# Fitting an antibody to an acidic, partly hydrophobic surface

The chemical problem at this site is that greasy and charged groups lie side by side. The target, a saposin B-type domain-containing protein from soybean (Glycine max), presents tryptophans and leucines among many carboxylates and a few basic residues. An antibody has to cover the nonpolar parts while leaving the charges with water or a suitable partner.

Target sequence: MSNEIKLIFHHNGKFIQNGNGALEYVDGEFCVWEEVETDLVNVWTPQELCKACRNYVKFVSVCYLVHGIGLQKLENDRDVLSMCQIGLADPKKRSACILIKC

Starting antibody Fv: VH: EVQLVESGGGLVKPGGSLRLSCAASGFTFSKAFMNWVRQAPGKGLEWVGRIYAKEFGGPTDYAAPVKGRFTISRDDSKNTLYLQMNSLKSEDTAVYYCTTPPKNSPTPNVLQYWGQGTLVTVSS VL: QSVLTQPPSVSGAPGQRVTISCTGSSSNIGDGYGVYWYQQLPGTAPKLIIYGNKGRPSGVPDRFSASKSGPSASLAITGLQAEDEADYYCQSGDSSLGGVAVFGTGTKVTVL

Modelled complex:
Amino acid sequence: MSNEIKLIFHHNGKFIQNGNGALEYVDGEFCVWEEVETDLVNVWTPQELCKACRNYVKFVSVCYLVHGIGLQKLENDRDVLSMCQIGLADPKKRSACILIKC
Amino acid sequence: EVQLVESGGGLVKPGGSLRLSCAASGFTFSKAFMNWVRQAPGKGLEWVGRIYAKEFGGPTDYAAPVKGRFTISRDDSKNTLYLQMNSLKSEDTAVYYCTTPPKNSPTPNVLQYWGQGTLVTVSS
Amino acid sequence: QSVLTQPPSVSGAPGQRVTISCTGSSSNIGDGYGVYWYQQLPGTAPKLIIYGNKGRPSGVPDRFSASKSGPSASLAITGLQAEDEADYYCQSGDSSLGGVAVFGTGTKVTVL
């Protein structure tokens, strides 16, 4: 097997600013895909995960979370590669957090 | 070891109906996306439709040529995928394969495991 | 219905390199979908040989490689062997069809 990560997919919620001025995603639902081969992740993975989680919604934007930096747009193959590389670099978690703004 | 075995193919007249089955083993069927793909004799591969895992409500998608005529269903207690084909046409003549993605695939479109196929012939 | 275009056939002598093009559009390969490749030996079911543009499932030799650029993808077979004689299909999702799968037209590889 090549590289595997956990995908944590948050949907049907909203972004708010917390007390530090950072964005927080609240009132959402989430799904977890364990042991996902990173070569299977692409720009359309969030829509496919959204349909799989029984919550088919129209997206405005898709982001992923980078701890210490914040939300980053997920719009092209380079963004997907960056998300997966960051997720693999954390030996404790080996995960990526994907968030949909409706 | 993942195994997929299609059955139920045969000769049918135009306008007729036929139900295909795909017996599955070697994986957790209830967590799997499932697909049907067909191949007319001497022709290329054509995606027919898919059904999502039961735990996600089991939505279905169909290719335009079969929409409204074909219905995909699953019986997770029997580890069996079905394809109900109604209003059959001569252009539906093909070998029909069931397929499934790798474990934990985030996309239903990766066709890693295939059955041997079952032949459906629609001819008067 | 969207179709990915492949050459009908390519050929090479043993040991040579062959490539198979897969031309899509801005609604499929060009829209960020992964590209998958299948080998179909005569009389058998297709076999996945490339997933996610460049990944190889266990048991697929490293002489099979693939790449993607814009709306197009390519499969390369180096060190061509007689056993590589088969039909090859590319596959993508297509956003104009709601993300459903579309296949390429197929390419027959002949080993001379």

Residues are numbered sequentially along each chain, without an antibody numbering scheme. Every structure and outcome here is computed, and none is measured. Each round mutates the parent, the best design so far, and is compared with it.

## The tip of CDR-H3

Round 1 makes heavy-chain S105L, a large predicted loss. The serine only grazes target W33 and L40, and with leucine the complex can no longer be modelled reliably. The nonpolar neighbours look inviting, but the loop may have no room for a branched side chain.

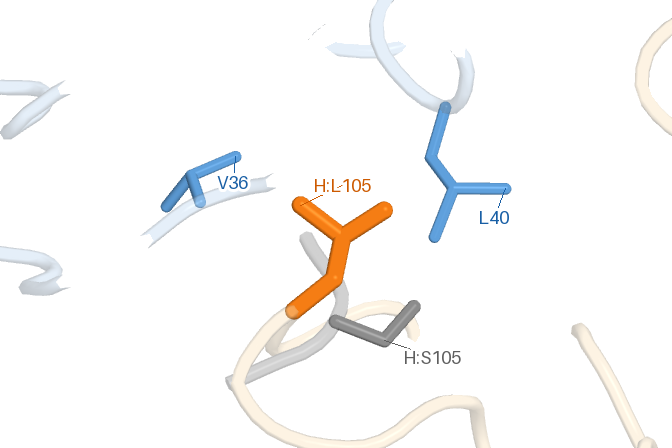
Heavy-chain S105L beside target V36 and L40, with the old side chain gray, the new one orange and target residues blue. In every panel, a dashed line is a polar contact in that particular model; the description keeps to bonds found in a majority of the models.

Round 2 changes the next residue, heavy-chain P106E, and is predicted to be very harmful. The proline rests against target V36, L40 and T45, whereas the glutamate variant finds no dependable placement. A compact ring that fixes the backbone and covers nonpolar surface is probably hard to replace here.

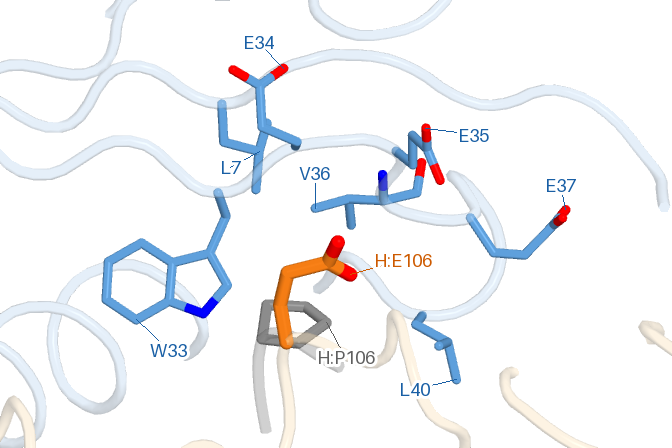
Heavy-chain P106E laid onto the parent's pose, near target W33, V36 and L40.

## Around the target's tryptophans

In round 3, heavy-chain A53F and light-chain D31A together give a predicted gain. The heavy-chain alanine has no consistent partner, but phenylalanine reaches target W33, a natural match for an aromatic ring. In CDR-L1, the new alanine keeps the aspartate's contact with target W44, including a backbone hydrogen bond that needs no carboxylate. Some contacts fade, among them the salt bridge from light-chain K68 to target D77. Neither mutation can be credited alone, and both enter the new parent.

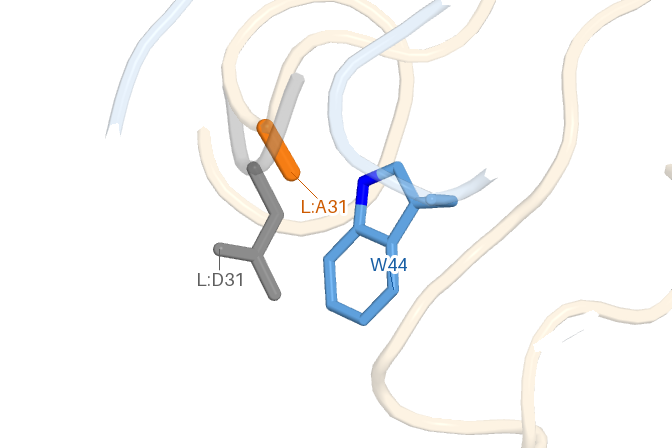
Light-chain D31A beside target W44.

Round 4 pairs heavy-chain L111F with light-chain Y33F and is predicted to be harmless. The heavy-chain position, in CDR-H3, stays clear of the target with either side chain. The light-chain ring lies against target W44 with or without its hydroxyl. The parent stays.

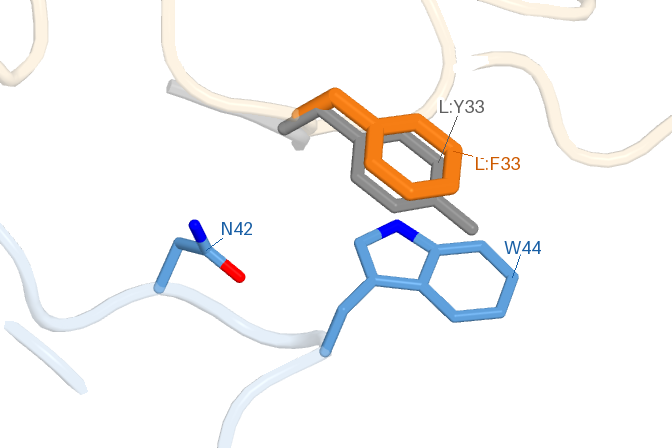
Light-chain Y33F with target N42 and W44.

Light-chain Y33F and V100L, in round 5, bring no predicted change. The ring again meets target W44, while neither valine nor leucine at the CDR-L3 position engages the target. The pair is not kept.

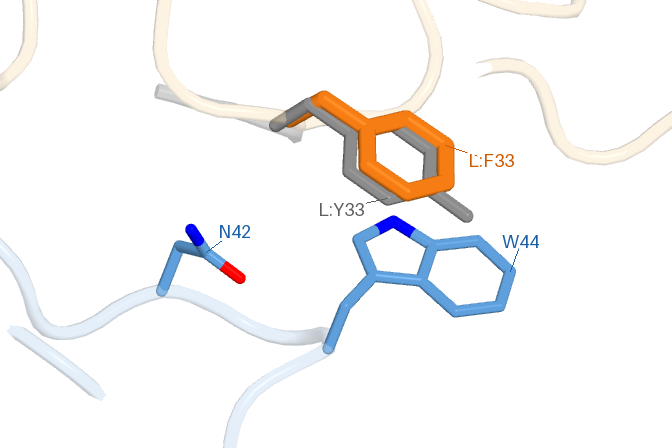
Light-chain Y33F near target N42 and W44.

Round 6 tests light-chain Y33F alone, and it is predicted to be neutral. Contact with target W44 persists, suggesting that the ring does the work and the hydroxyl is dispensable. The parent keeps its tyrosine.

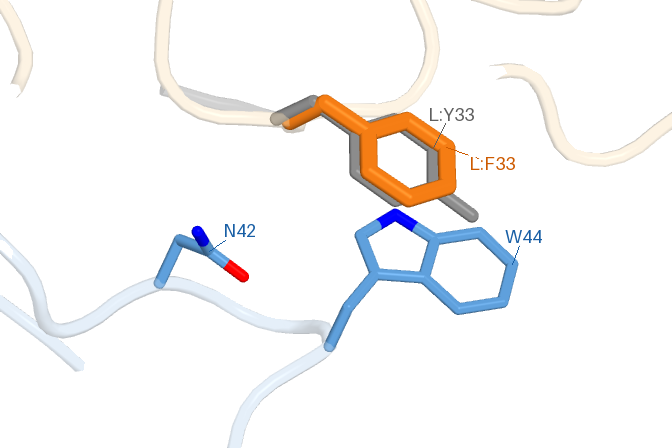
The single mutation light-chain Y33F, with target N42 and W44.

## CDR-H3 and the light-chain loops

Round 7 combines heavy-chain P106D with light-chain A31M, G55R and G99N, for a large predicted loss. In the parent, the proline covers target V36 and L40, the alanine meets target W44, and the glycines skim target D39 and E48, respectively. The variant has no reliable bound arrangement. Round 2 makes the proline replacement a suspect, though the other mutations may contribute.

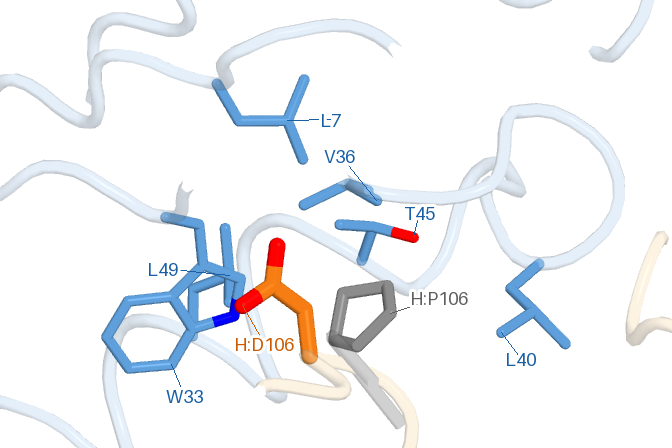
Heavy-chain P106D laid onto the parent's pose, among target V36, L40, T45 and L49.

Heavy-chain P106A with light-chain G52P, in round 8, is predicted to be strongly harmful. The parent's proline contacts target V36 and L40, and its CDR-L2 glycine lies at the edge of target D39 and L40. Again the modelled complex becomes unreliable. Alanine adds no charge, so lost ring shape may matter, but a rigid proline in place of the glycine could equally be responsible.

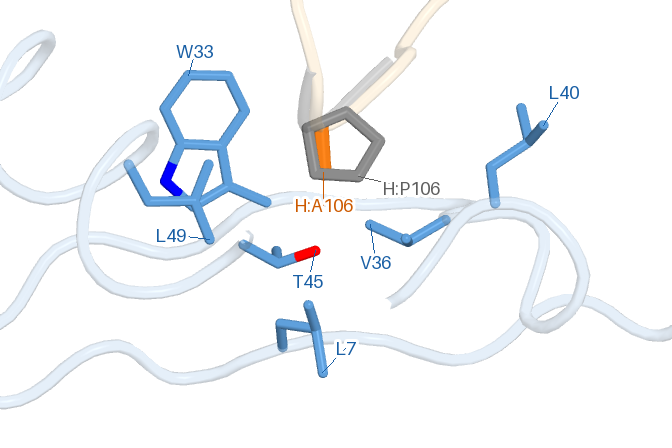
Heavy-chain P106A among target V36, L40, T45 and L49.

## The rim of the interface

Round 9 makes heavy-chain G58Y and light-chain Y33F, with no predicted gain or loss. The CDR-H2 tyrosine finds no lasting partner, just like the glycine. The light-chain phenylalanine touches target Y56 as well as W44, while heavy-chain contacts with target K51 and A52 thin out. The parent is unchanged.

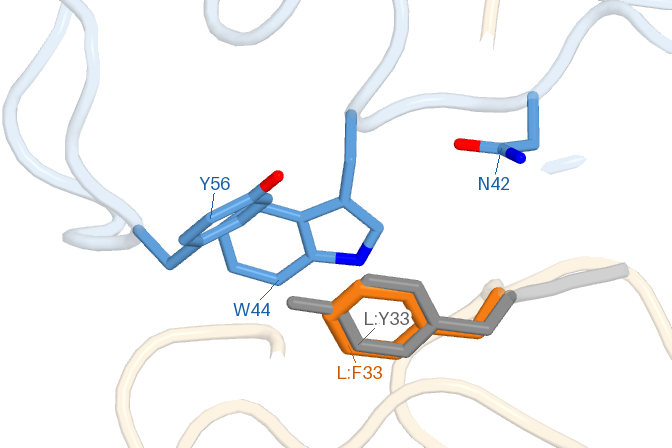
Light-chain Y33F with target N42, W44 and Y56.

In round 10, heavy-chain G58Y plus light-chain V100L is predicted to be harmless. Neither position engages the target before or after. Heavy-chain F56 trades target A52 for W33 and L49, apparently an even exchange, and the parent stays.

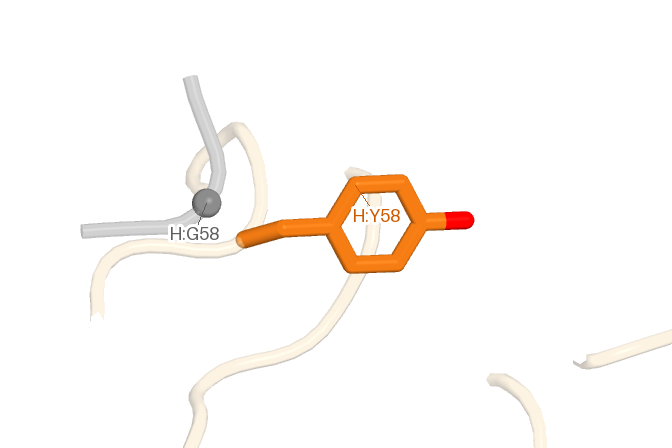
Heavy-chain G58Y, with no target residue close enough to be drawn.

Round 11 joins heavy-chain G58Y and L111F with light-chain Y33F and V100L, and the set is predicted to be helpful. Only the light-chain aromatic residue touches the target consistently, still at W44. Elsewhere, heavy-chain Y52 shifts from target K51 to R54, and heavy-chain F56 regains target W33. The mutated residues' own contacts do not explain the gain, which may come from small adjustments in how the loops sit. Although the smaller combinations tried were neutral, all four mutations now enter the parent.

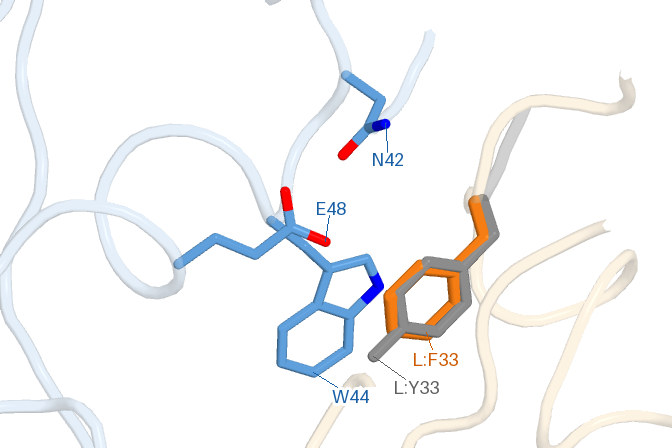
Light-chain Y33F with target N42, W44 and E48.

## CDR-H2 and the acidic patch

A large predicted loss follows heavy-chain Y52H, N104Y and P106T with light-chain G52K in round 12. In the parent, the tyrosine hydrogen-bonds to the backbone of target E48, and the asparagine to that of target E34. The proline nestles among target L7, V36, L40 and T45, and the glycine skims target D39. No trustworthy complex emerges for the variant, and with so much disturbed the blame cannot be assigned.

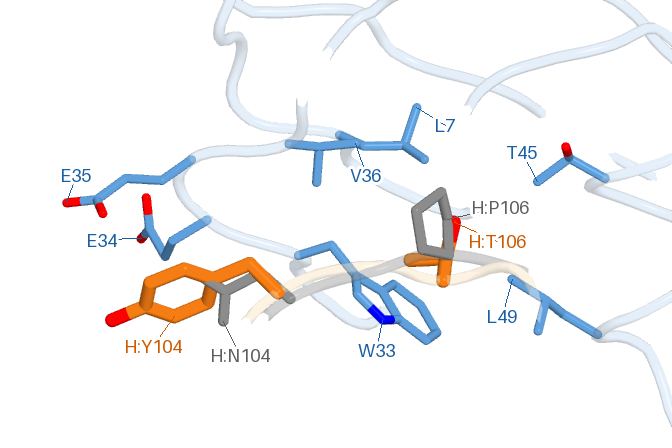
Heavy-chain P106T and N104Y laid onto the parent's pose, near target E34, V36 and T45.

Round 13, heavy-chain P59F with light-chain G52R, G55P and G99L, is predicted to be very harmful. On the light chain, glycines with marginal contacts give way to an arginine that meets target D39 and hydrogen-bonds to the V41 backbone, a proline that touches nothing consistently, and a leucine lying along target W44, Q47, E48 and K51. The heavy-chain phenylalanine, however, loses the proline's contact with target R54 and only brushes K51. Heavy-chain Y52 and D61 also let go of target R54. New contacts can evidently accompany a poorer overall fit.

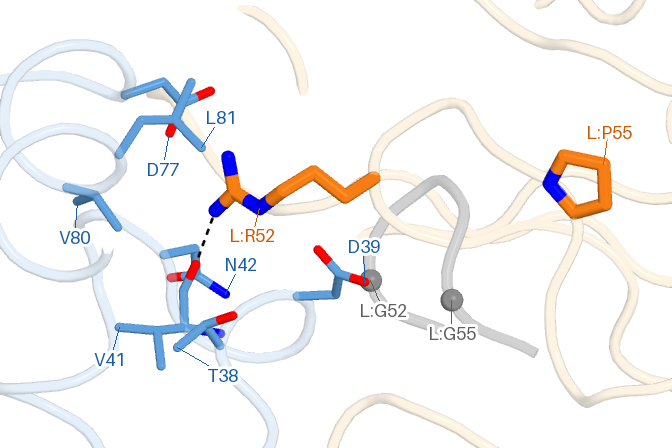
Light-chain G52R and G55P near target D39, V41 and N42.

Round 14 makes the framework mutation light-chain Y51Q, a predicted gain. Glutamine keeps the tyrosine's hydrogen bond to target E37 and its contacts with D39 and L40, but no longer presses against E37. Light-chain F33 also gains a backbone hydrogen bond to target N42. A slim, flexible amide probably suits this acidic patch better than a bulky ring, and the variant becomes the parent.

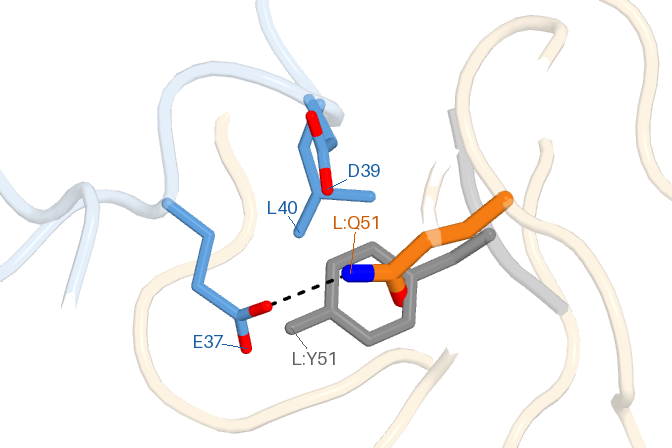
Light-chain Y51Q beside target E37, D39 and L40.

## The loops facing target E48, R54 and D39

Heavy-chain P108G, in round 15, is predicted to be harmful. The proline leans on target E48, and glycine gives up that contact. Heavy-chain Y52 and P59 also slip off target R54. Exchanging the most constrained residue for the most flexible likely loosens CDR-H3, and the proline stays.

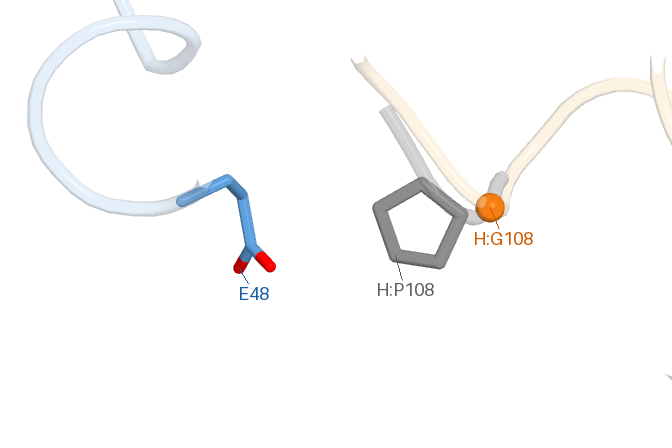
Heavy-chain P108G beside target E48.

Round 16 combines heavy-chain Y52F and P102A and gives a large predicted loss. The tyrosine lies against target R54 and hydrogen-bonds to it, while phenylalanine, lacking the hydroxyl, settles on target A52. The alanine loses the proline's contact with target L40. The salt bridge from heavy-chain D61 to target R54 and the hydrogen bond from heavy-chain N104 to target E34 disappear too. Either mutation could be responsible.

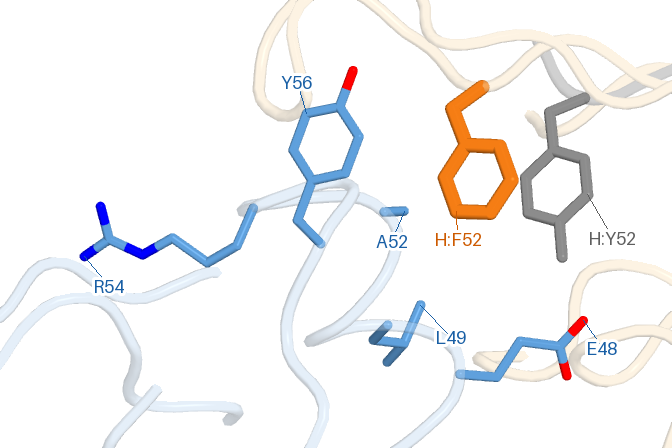
Heavy-chain Y52F near target E48, A52 and R54.

In round 17, light-chain G52E alone is predicted to be severely harmful. Both glycine and glutamate only graze target D39, yet across the interface heavy-chain Y52 and P59 leave target R54. Repulsion from target D39 may contribute, but variants carrying proline, lysine or arginine here also fare badly, albeit with other mutations. The position may simply need glycine's small size or backbone freedom.

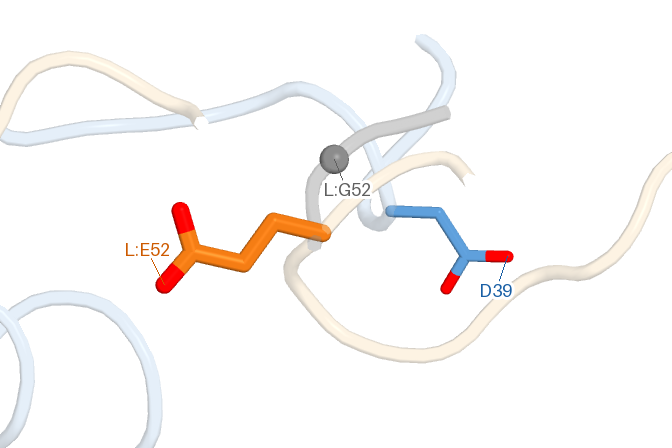
Light-chain G52E beside target D39.

Round 18 makes heavy-chain R50M and P59D with light-chain G55N and S95M, and the result is a large predicted loss. On the heavy chain, methionine removes a positive charge near target R54, and aspartate replaces the proline's contact there with salt bridges to target K51 and R54. On the light chain, asparagine meets target D39 more fully than glycine, and methionine touches target W44 as serine does. These contacts look favorable and do not explain the outcome, although light-chain F33 does lose its backbone hydrogen bond to target N42.

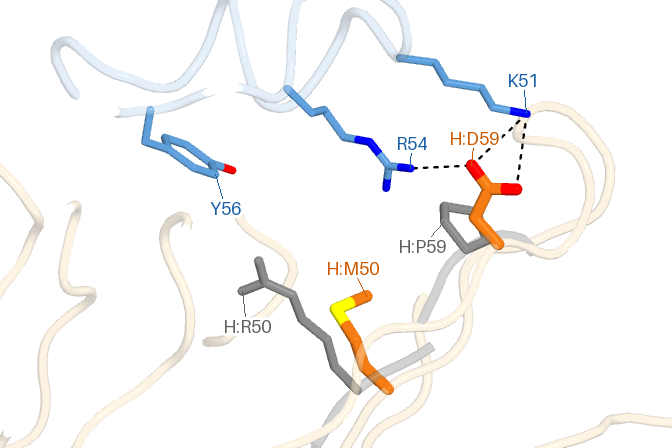
Heavy-chain P59D and R50M near target K51, R54 and Y56.

## What this target wants

The best design is the parent from round 14, a large predicted gain over the start. It carries heavy-chain A53F, G58Y and L111F and light-chain D31A, Y33F, Y51Q and V100L.

Final sequence: VH: EVQLVESGGGLVKPGGSLRLSCAASGFTFSKAFMNWVRQAPGKGLEWVGRIYFKEFGYPTDYAAPVKGRFTISRDDSKNTLYLQMNSLKSEDTAVYYCTTPPKNSPTPNVFQYWGQGTLVTVSS VL: QSVLTQPPSVSGAPGQRVTISCTGSSSNIGAGFGVYWYQQLPGTAPKLIIQGNKGRPSGVPDRFSASKSGPSASLAITGLQAEDEADYYCQSGDSSLGGLAVFGTGTKVTVL

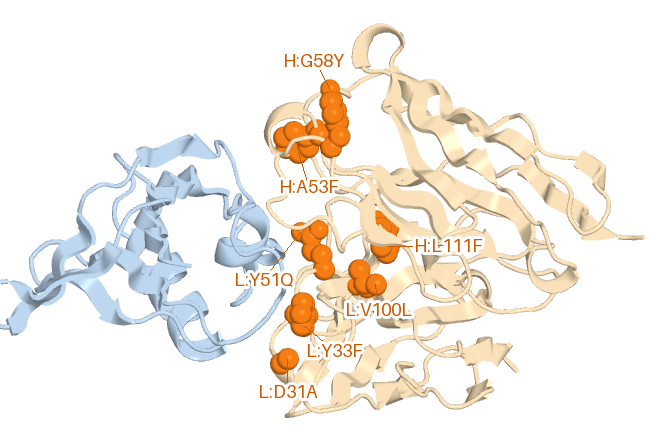
The final complex, with the target pale blue, the antibody pale orange and the side chains that differ from the start as orange spheres.

The predictions favor a compact, proline-rich CDR-H3. Heavy-chain P106 covers target V36, L40, T45 and L49, heavy-chain P102 and V110 add to the cover of L40, and heavy-chain P108 rests on target E48. Heavy-chain N104 supplies an amide for the backbone of target E34.

They also favor aromatic rings at the tryptophans: heavy-chain F33, F53 and F56 at target W33, and light-chain F33 at target W44, where the small light-chain A31 and S95 assist. Among the charged residues, target R54 is held by heavy-chain Y52, P59 and D61, target E37 by the neutral amide of light-chain Q51, and target D77 by light-chain K68.

The predictions disfavor leucine at heavy-chain position 105, replacing heavy-chain P106 or P108, and the side chains tried in place of light-chain G52. They also argue against judging a mutation by its new contacts alone, since added salt bridges and packing can accompany a design that is predicted to bind much less well.